Scientist: The target is an ABM domain-containing protein from Gelatoporiaceae: MSLIIEVARIPSSEAYRKDPSIINPALEILAKAKGVQGVFTGIQVEDKTTLYLVVVWESLDAHKAAIENADASSKFREIITQAGSGAPLIYRIPFKPNPIPQLHAPITEFAFFTLLEGKQPEDIRAILAPMVVGQVTIPDGTHGASFGQTVEREDVFCFLIGWDTVEIHEKGKAENEKLKEFISRLADVVHREPRHVPLTEFKL

The starting antibody Fv, numbered sequentially along each chain, is: VH: EVKLLESGPGLVAPSESLSITCTISGFSLSDNDVSWIRQPPGKGLEWLGVIYSNGKKAFNSLFKSRLSITRDNSKSQVFLEMDSLQTDDTAMYYCAKLIILIALKYWGQGTSVTVSS VL: EIVMTQSPKFMSTSIGDRVNITCKATQNVGNTVTWYQQKPGQSPQALIFLTTLRLTGVPARFTGSGSGTDFTLTINNVKSEDLADYFCLQASFKPLTFGSGTKLEIK

Colleague: Every structure here, and every gain, loss or lack of change, is computed rather than measured.

Scientist: What happens with VH S53G and VL L55K?

Colleague: VH Ser53 in CDR-H2 has no stable contact, and VL Leu55 in CDR-L2 grazes target Glu68. The design ranks far lower than the start, which remains the reference. Lysine might seem a good partner for glutamate, but no reliable binding arrangement emerges to examine.

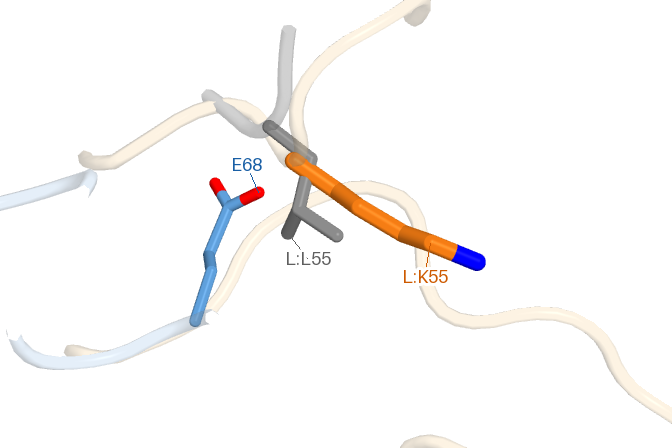
VL L55K near target Glu68, with the old side chain gray, the new one orange and target residues blue. In every panel, a dashed line is a polar contact in that particular model; the text goes by what most predictions agree on, which may be fewer bonds.

Scientist: And VH Y52W with VL T32V?

Colleague: VH Tyr52 in CDR-H2 has no lasting partner, while VL Thr32 in CDR-L1 brushes target Pro88 and Ile90. The pair is predicted to be strongly deleterious. The antibody's placement becomes uncertain, and those sparse contacts don't explain why.

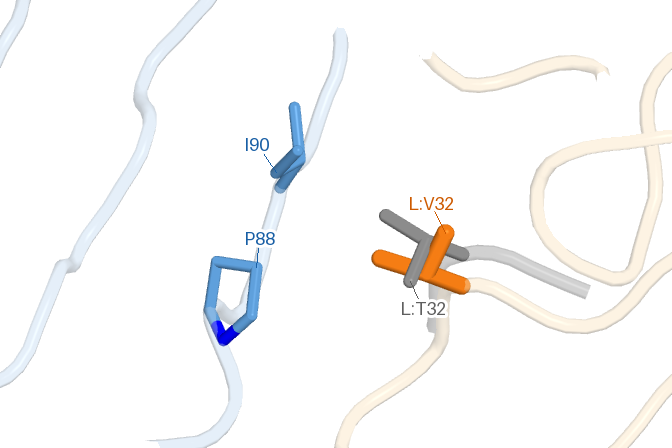
VL T32V beside target Pro88 and Ile90.

Scientist: What about VH S28T and VL L50M?

Colleague: VH Ser28 in CDR-H1 just reaches target Asp71, and VL Leu50 in CDR-L2 rests against target Arg92. This design is expected to be a much weaker binder, with no dependable model of the complex. Flexible methionine may fit less snugly than leucine, but either mutation could be responsible.

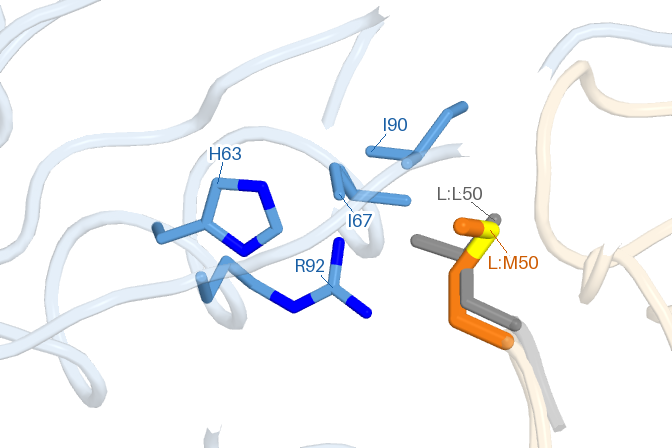
VL L50M among target His63, Ile67, Ile90 and Arg92.

Scientist: How does VH I100F fare with VL P95S?

Colleague: VH Ile100 in CDR-H3 lies against Arg77, Glu78 and Thr81 on a target helix. VL Pro95 in CDR-L3 has no stable contact. The design ranks higher and becomes the reference.

The antibody shifts, with VH Phe100 meeting target Phe76 and Arg77. VH Asp33 leaves its like-charged neighbor, target Glu78, and forms a salt bridge with Arg77, which VH Tyr52 now also contacts. Target Ser74 trades hydrogen bonds with VH Asn32 and Lys97 for one with VH Ser53. Better charge pairing and aromatic packing plausibly help, though VL Ser95, still without a partner, could contribute by reshaping its loop.

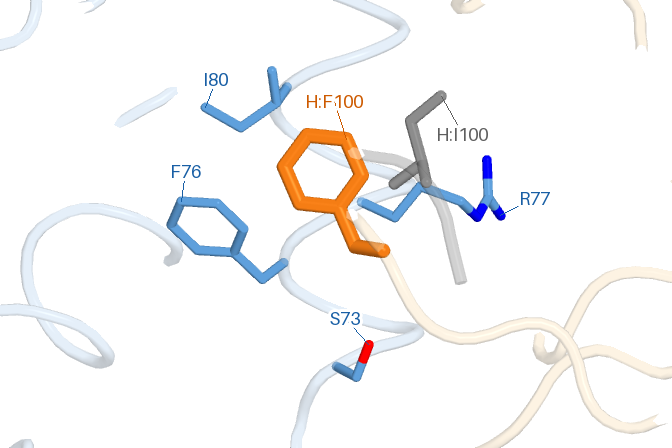
VH I100F near target Ser73, Phe76, Arg77 and Ile80, with the old binder laid onto the new pose.

Scientist: What if VH Y52W is paired with VH A103G?

Colleague: VH Tyr52 now leans on target Arg77, whereas VH Ala103 in CDR-H3 has no steady partner. The combination is predicted to be beneficial, and both mutations carry forward. VH Trp52 keeps that contact, VH Gly103 makes none, and VL Leu50 regains target Arg92. A broad indole ring suits arginine's flat, charged end. Y52W's different result earlier may reflect the shifted pose or its companion mutation.

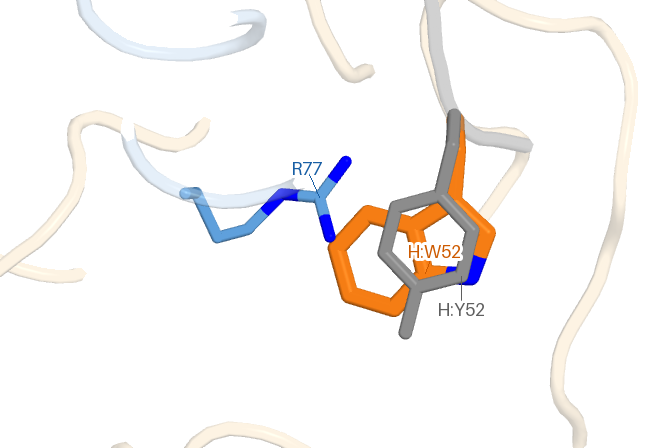
VH Y52W beside target Arg77.

Scientist: And VH L101R with VL R54K?

Colleague: VH Leu101 in CDR-H3 touches target Ile67, and VL Arg54 in CDR-L2 hydrogen-bonds through its backbone to target Lys64. The design is predicted to bind far worse and has no trustworthy placement. I suspect the charge introduced at a hydrophobic contact, since lysine could retain a backbone bond, but the effects aren't separated.

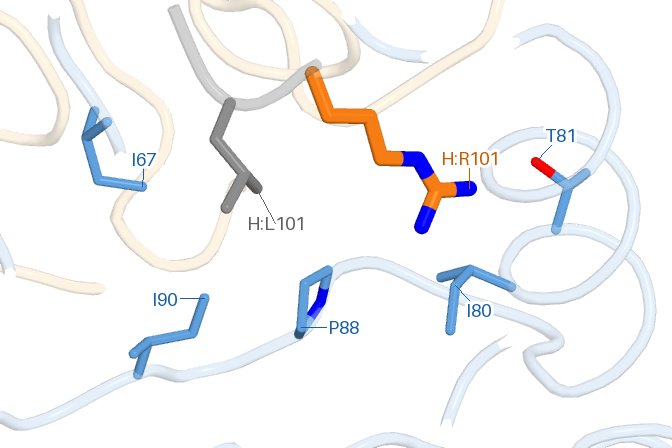
VH L101R among target Ile67, Ile80, Thr81, Pro88 and Ile90.

Scientist: What do VL F49W and VL T56K do?

Colleague: VL Phe49, a framework residue, covers target Lys64, Ile67 and Glu68. VL Thr56 in CDR-L2 hydrogen-bonds to Glu68, with backbone involvement too. This design ranks far lower. VL Trp49 retains only Ile67, and VL Lys56 merely skims Glu68. VH Leu101 also loses target Ile67, and VL Phe93 loses target Gly86. An opposite charge apparently cannot make up for the lost hydrogen bonds and packing.

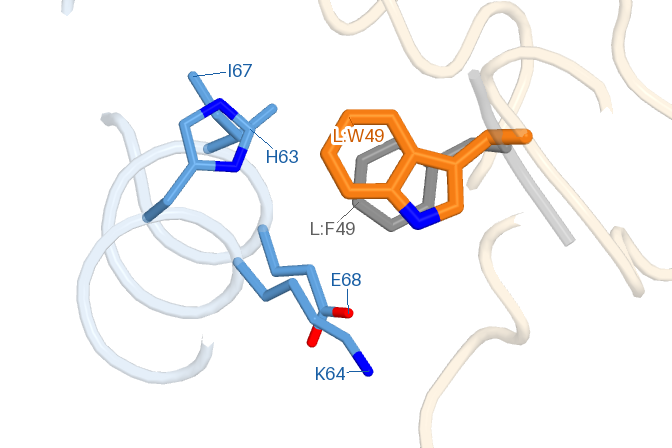
VL F49W near target His63, Lys64, Ile67 and Glu68.

Scientist: How about VH D33Q and VL F93T?

Colleague: VH Asp33 in CDR-H1 has its salt bridge to target Arg77 and a hydrogen bond to target Ser74. VL Phe93 in CDR-L3 spans target Thr81, Gly86 and Pro88. A much weaker binder is expected, and its position is unresolved. Neutral glutamine cannot form the salt bridge and threonine covers less surface than a ring, so both could be costly.

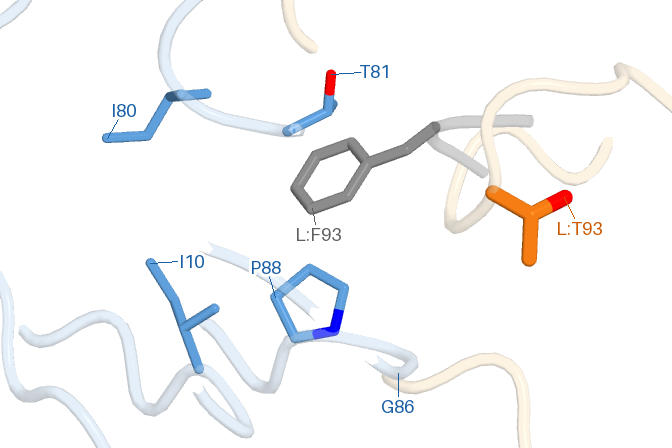
VL F93T near target Ile10, Ile80, Thr81, Gly86 and Pro88.

Scientist: And VL N31M together with VL F49D?

Colleague: VL Asn31 in CDR-L1 sits against Leu89 and Ile90 on a target strand, hydrogen-bonding to the Ile90 backbone. VL Phe49 covers the helix around target Ile67 and Glu68. These mutations are predicted to be severely deleterious, leaving no credible arrangement. Methionine lacks asparagine's hydrogen-bonding amide, while aspartate would put negative charge beside Glu68. Either might account for it.

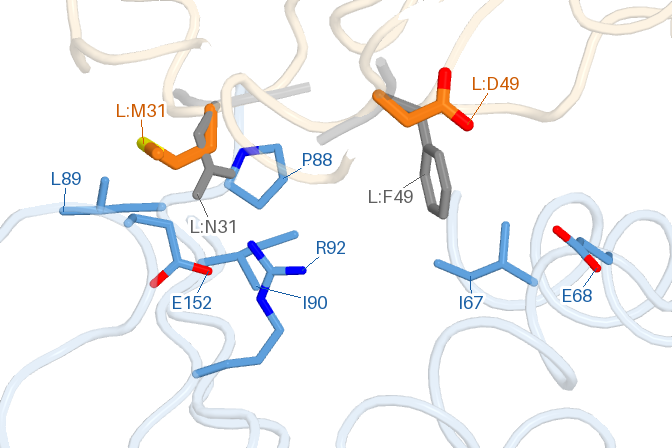
VL N31M and VL F49D with target Ile67, Glu68, Pro88, Leu89, Ile90, Arg92 and Glu152.

Scientist: Suppose VL F49W comes with VL F93Y?

Colleague: VL Phe49 contacts target Lys64, Ile67 and Glu68, and VL Phe93 contacts target Thr81, Gly86 and Pro88. The design ranks lower. VL Tyr93 preserves that packing and adds hydrogen bonds to the backbone of target Ser85 and Gly86. However, VL Trp49 touches only target His63 and Ile67, VH Leu101 moves from target Ile67 to Ile90, and VL Leu50 loses target Arg92. Both F49W designs give up Lys64 and Glu68 at that position, suggesting tryptophan fits poorly.

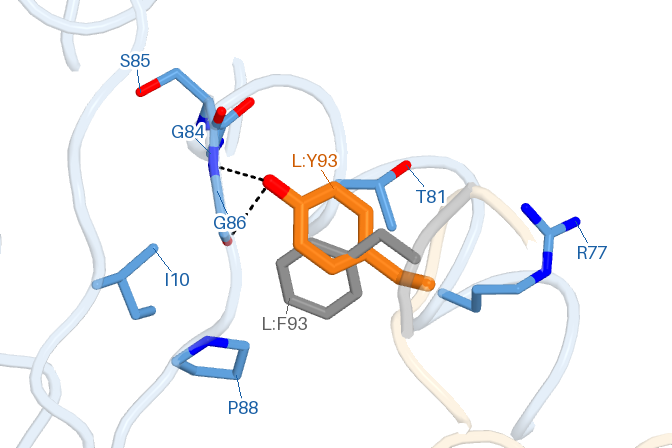
VL F93Y near target Thr81, Ser85, Gly86 and Pro88.

Scientist: What about VH K105G and VL L53F?

Colleague: VH Lys105 in CDR-H3 forms a salt bridge with target Glu68 and hydrogen-bonds to its backbone. VL Leu53 in CDR-L2 nestles against target Leu60, Lys64 and Arg92. The design is predicted to bind much worse.

VH Gly105 has no stable contact, while VL Phe53 keeps the same neighbors. Despite new contacts with target Ser74, Glu78 and Ile90 elsewhere, VH Phe100 loses its backbone bond to target Ser73, and VL Phe49 loses target Lys64 and Glu68. Glycine may loosen the loop, or the larger ring may displace nearby residues.

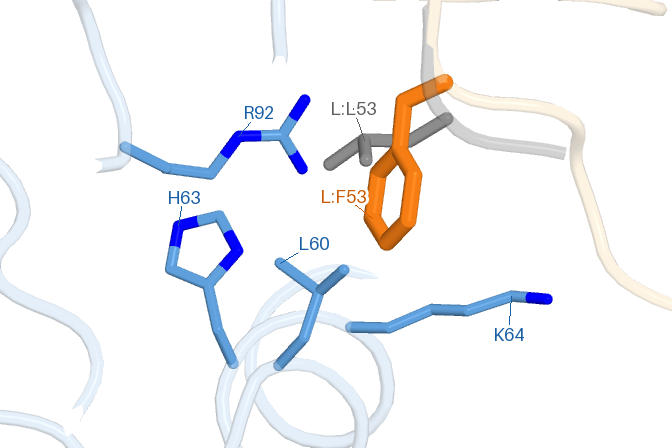
VL L53F among target Leu60, His63, Lys64 and Arg92.

Scientist: And VH K105W with VL F93S?

Colleague: These replace the lysine paired with target Glu68 and the ring lying across target Thr81, Gly86 and Pro88. The design ranks far lower, without a reliable placement. Tryptophan might crowd its site, but this result also echoes F93T: a small polar residue may be inadequate at VL 93.

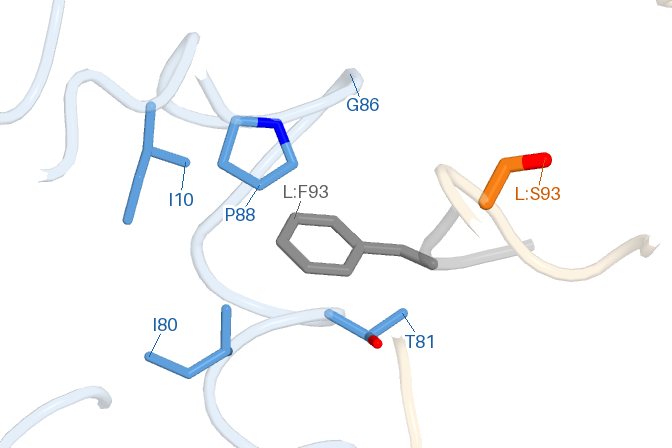
VL F93S near target Ile10, Ile80, Thr81, Gly86 and Pro88, with the variant laid onto the earlier design's pose.

Scientist: What happens on reverting with VH W52Y and VH F100I?

Colleague: VH Trp52 lies against target Arg77. VH Phe100 contacts target Phe76, Arg77 and Ile80, with a backbone bond to Ser73. The reversion is expected to give a far weaker binder.

VH Tyr52 only brushes target Ser74 and Arg77, and VH Ile100 still packs against the helix but loses Ile80 and the hydrogen bond. VL Phe49 and Leu50 also shed contacts, although VH Asp33 and VL Leu55 gain some. This supports the two larger aromatics as a pair, without showing which matters more.

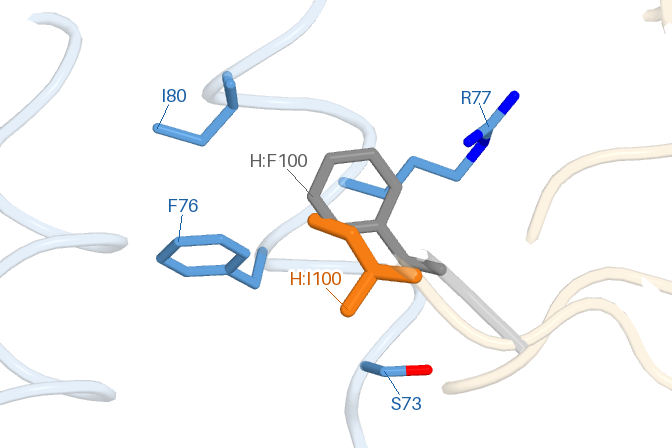
VH F100I near target Ser73, Phe76, Arg77 and Ile80.

Scientist: How do VH S53L and VL T32V fare?

Colleague: VH Ser53 hydrogen-bonds to target Ser74, and VL Thr32 grazes target Pro88. The pair is predicted to be beneficial, making this the reference. VH Leu53 gives up the bond but lies along target Ser74, Lys75 and Glu78, while VL Val32 lightly touches target Pro88 and Ile90. VH Asp33 adds a backbone bond to Ser74, and VH Phe100 reaches target Thr81. Leucine may help by covering the nonpolar stems of charged side chains, though valine could share the credit.

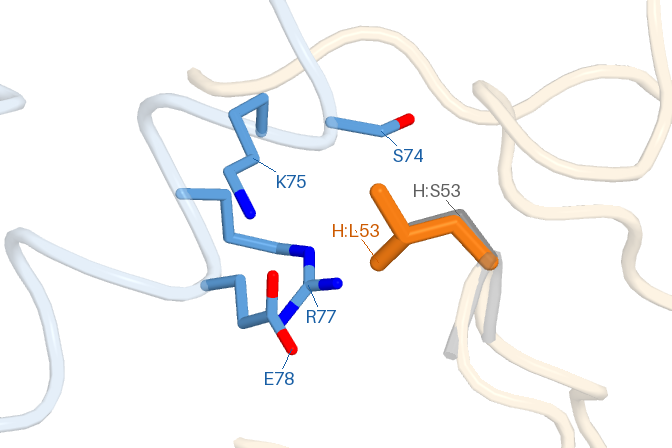
VH S53L beside target Ser74, Lys75, Arg77 and Glu78.

Scientist: And VH K105A with VL L53I?

Colleague: VH Lys105 still holds target Glu68, and VL Leu53 touches target Leu60, Lys64 and Arg92. This design is predicted to bind better and becomes the reference. VH Ala105 has no steady partner, VL Ile53 keeps only Lys64 and Arg92, and VL Leu50 loses its hold on Arg92. Those losses don't explain the improvement. The salt bridge appears dispensable here, so its removal alone probably doesn't account for the K105G and K105W results.

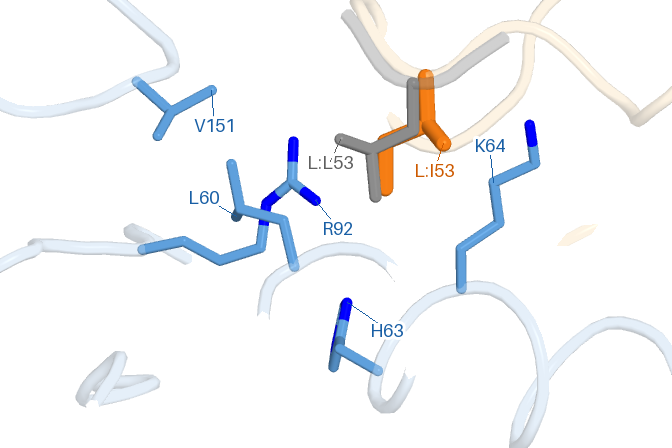
VL L53I near target Leu60, His63, Lys64, Arg92 and Val151.

Scientist: What about VH N32R and VH I102Q?

Colleague: VH Asn32 in CDR-H1 just reaches target Ser74, and VH Ile102 in CDR-H3 sits against target Ile67 and Glu68. The design ranks far lower, with no convincing model of the complex. Glutamine would make a hydrophobic contact polar, and arginine might be repelled by target Lys75 or Arg77. Neither explanation is established.

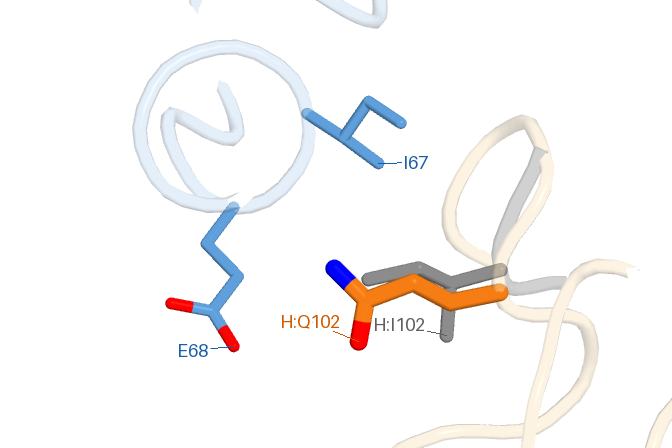
VH I102Q beside target Ile67 and Glu68.

Scientist: Which design is best overall?

Colleague: The one carrying VH Y52W, S53L, I100F, A103G and K105A, with VL T32V, L53I and P95S. It ranks far higher than the start, and its predicted interface is confident. Its sequence is: VH: EVKLLESGPGLVAPSESLSITCTISGFSLSDNDVSWIRQPPGKGLEWLGVIWLNGKKAFNSLFKSRLSITRDNSKSQVFLEMDSLQTDDTAMYYCAKLIFLIGLAYWGQGTSVTVSS VL: EIVMTQSPKFMSTSIGDRVNITCKATQNVGNVVTWYQQKPGQSPQALIFLTTIRLTGVPARFTGSGSGTDFTLTINNVKSEDLADYFCLQASFKSLTFGSGTKLEIK

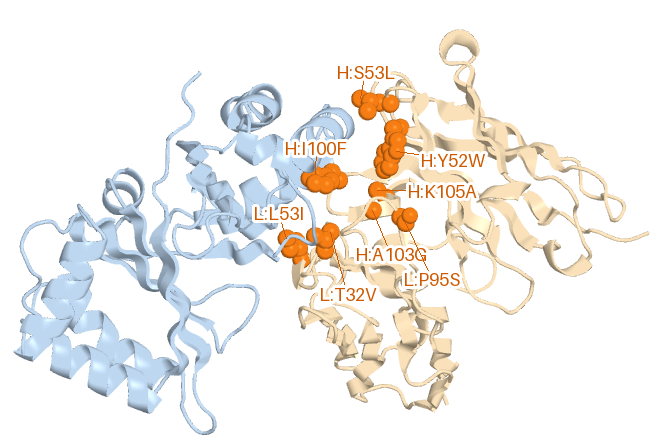
The final complex, with the target pale blue, the binder pale orange and side chains that differ from the start as orange spheres.

Scientist: So what does this target want from a binder?

Colleague: Around target Arg77, the predictions favor large aromatics at VH 52 and 100, aspartate at VH 33 for the salt bridge, and leucine at VH 53 along the same helix. Near target Ile67 and Glu68, they favor hydrophobic residues at VH 101 and 102, phenylalanine at VL 49 and hydrogen-bonding threonine at VL 56. The target's loop and strand from Gly86 to Ile90 suit an aromatic at VL 93, valine at VL 32 and asparagine at VL 31. Isoleucine serves at VL 53 beside target Lys64 and Arg92, and alanine suffices at VH 105.

They disfavor charged or polar replacements at the hydrophobic contacts, tryptophan at VL 49, small residues at VL 93 and lysines added simply to face target Glu68. Because the mutations come in pairs, each single-position preference remains an inference.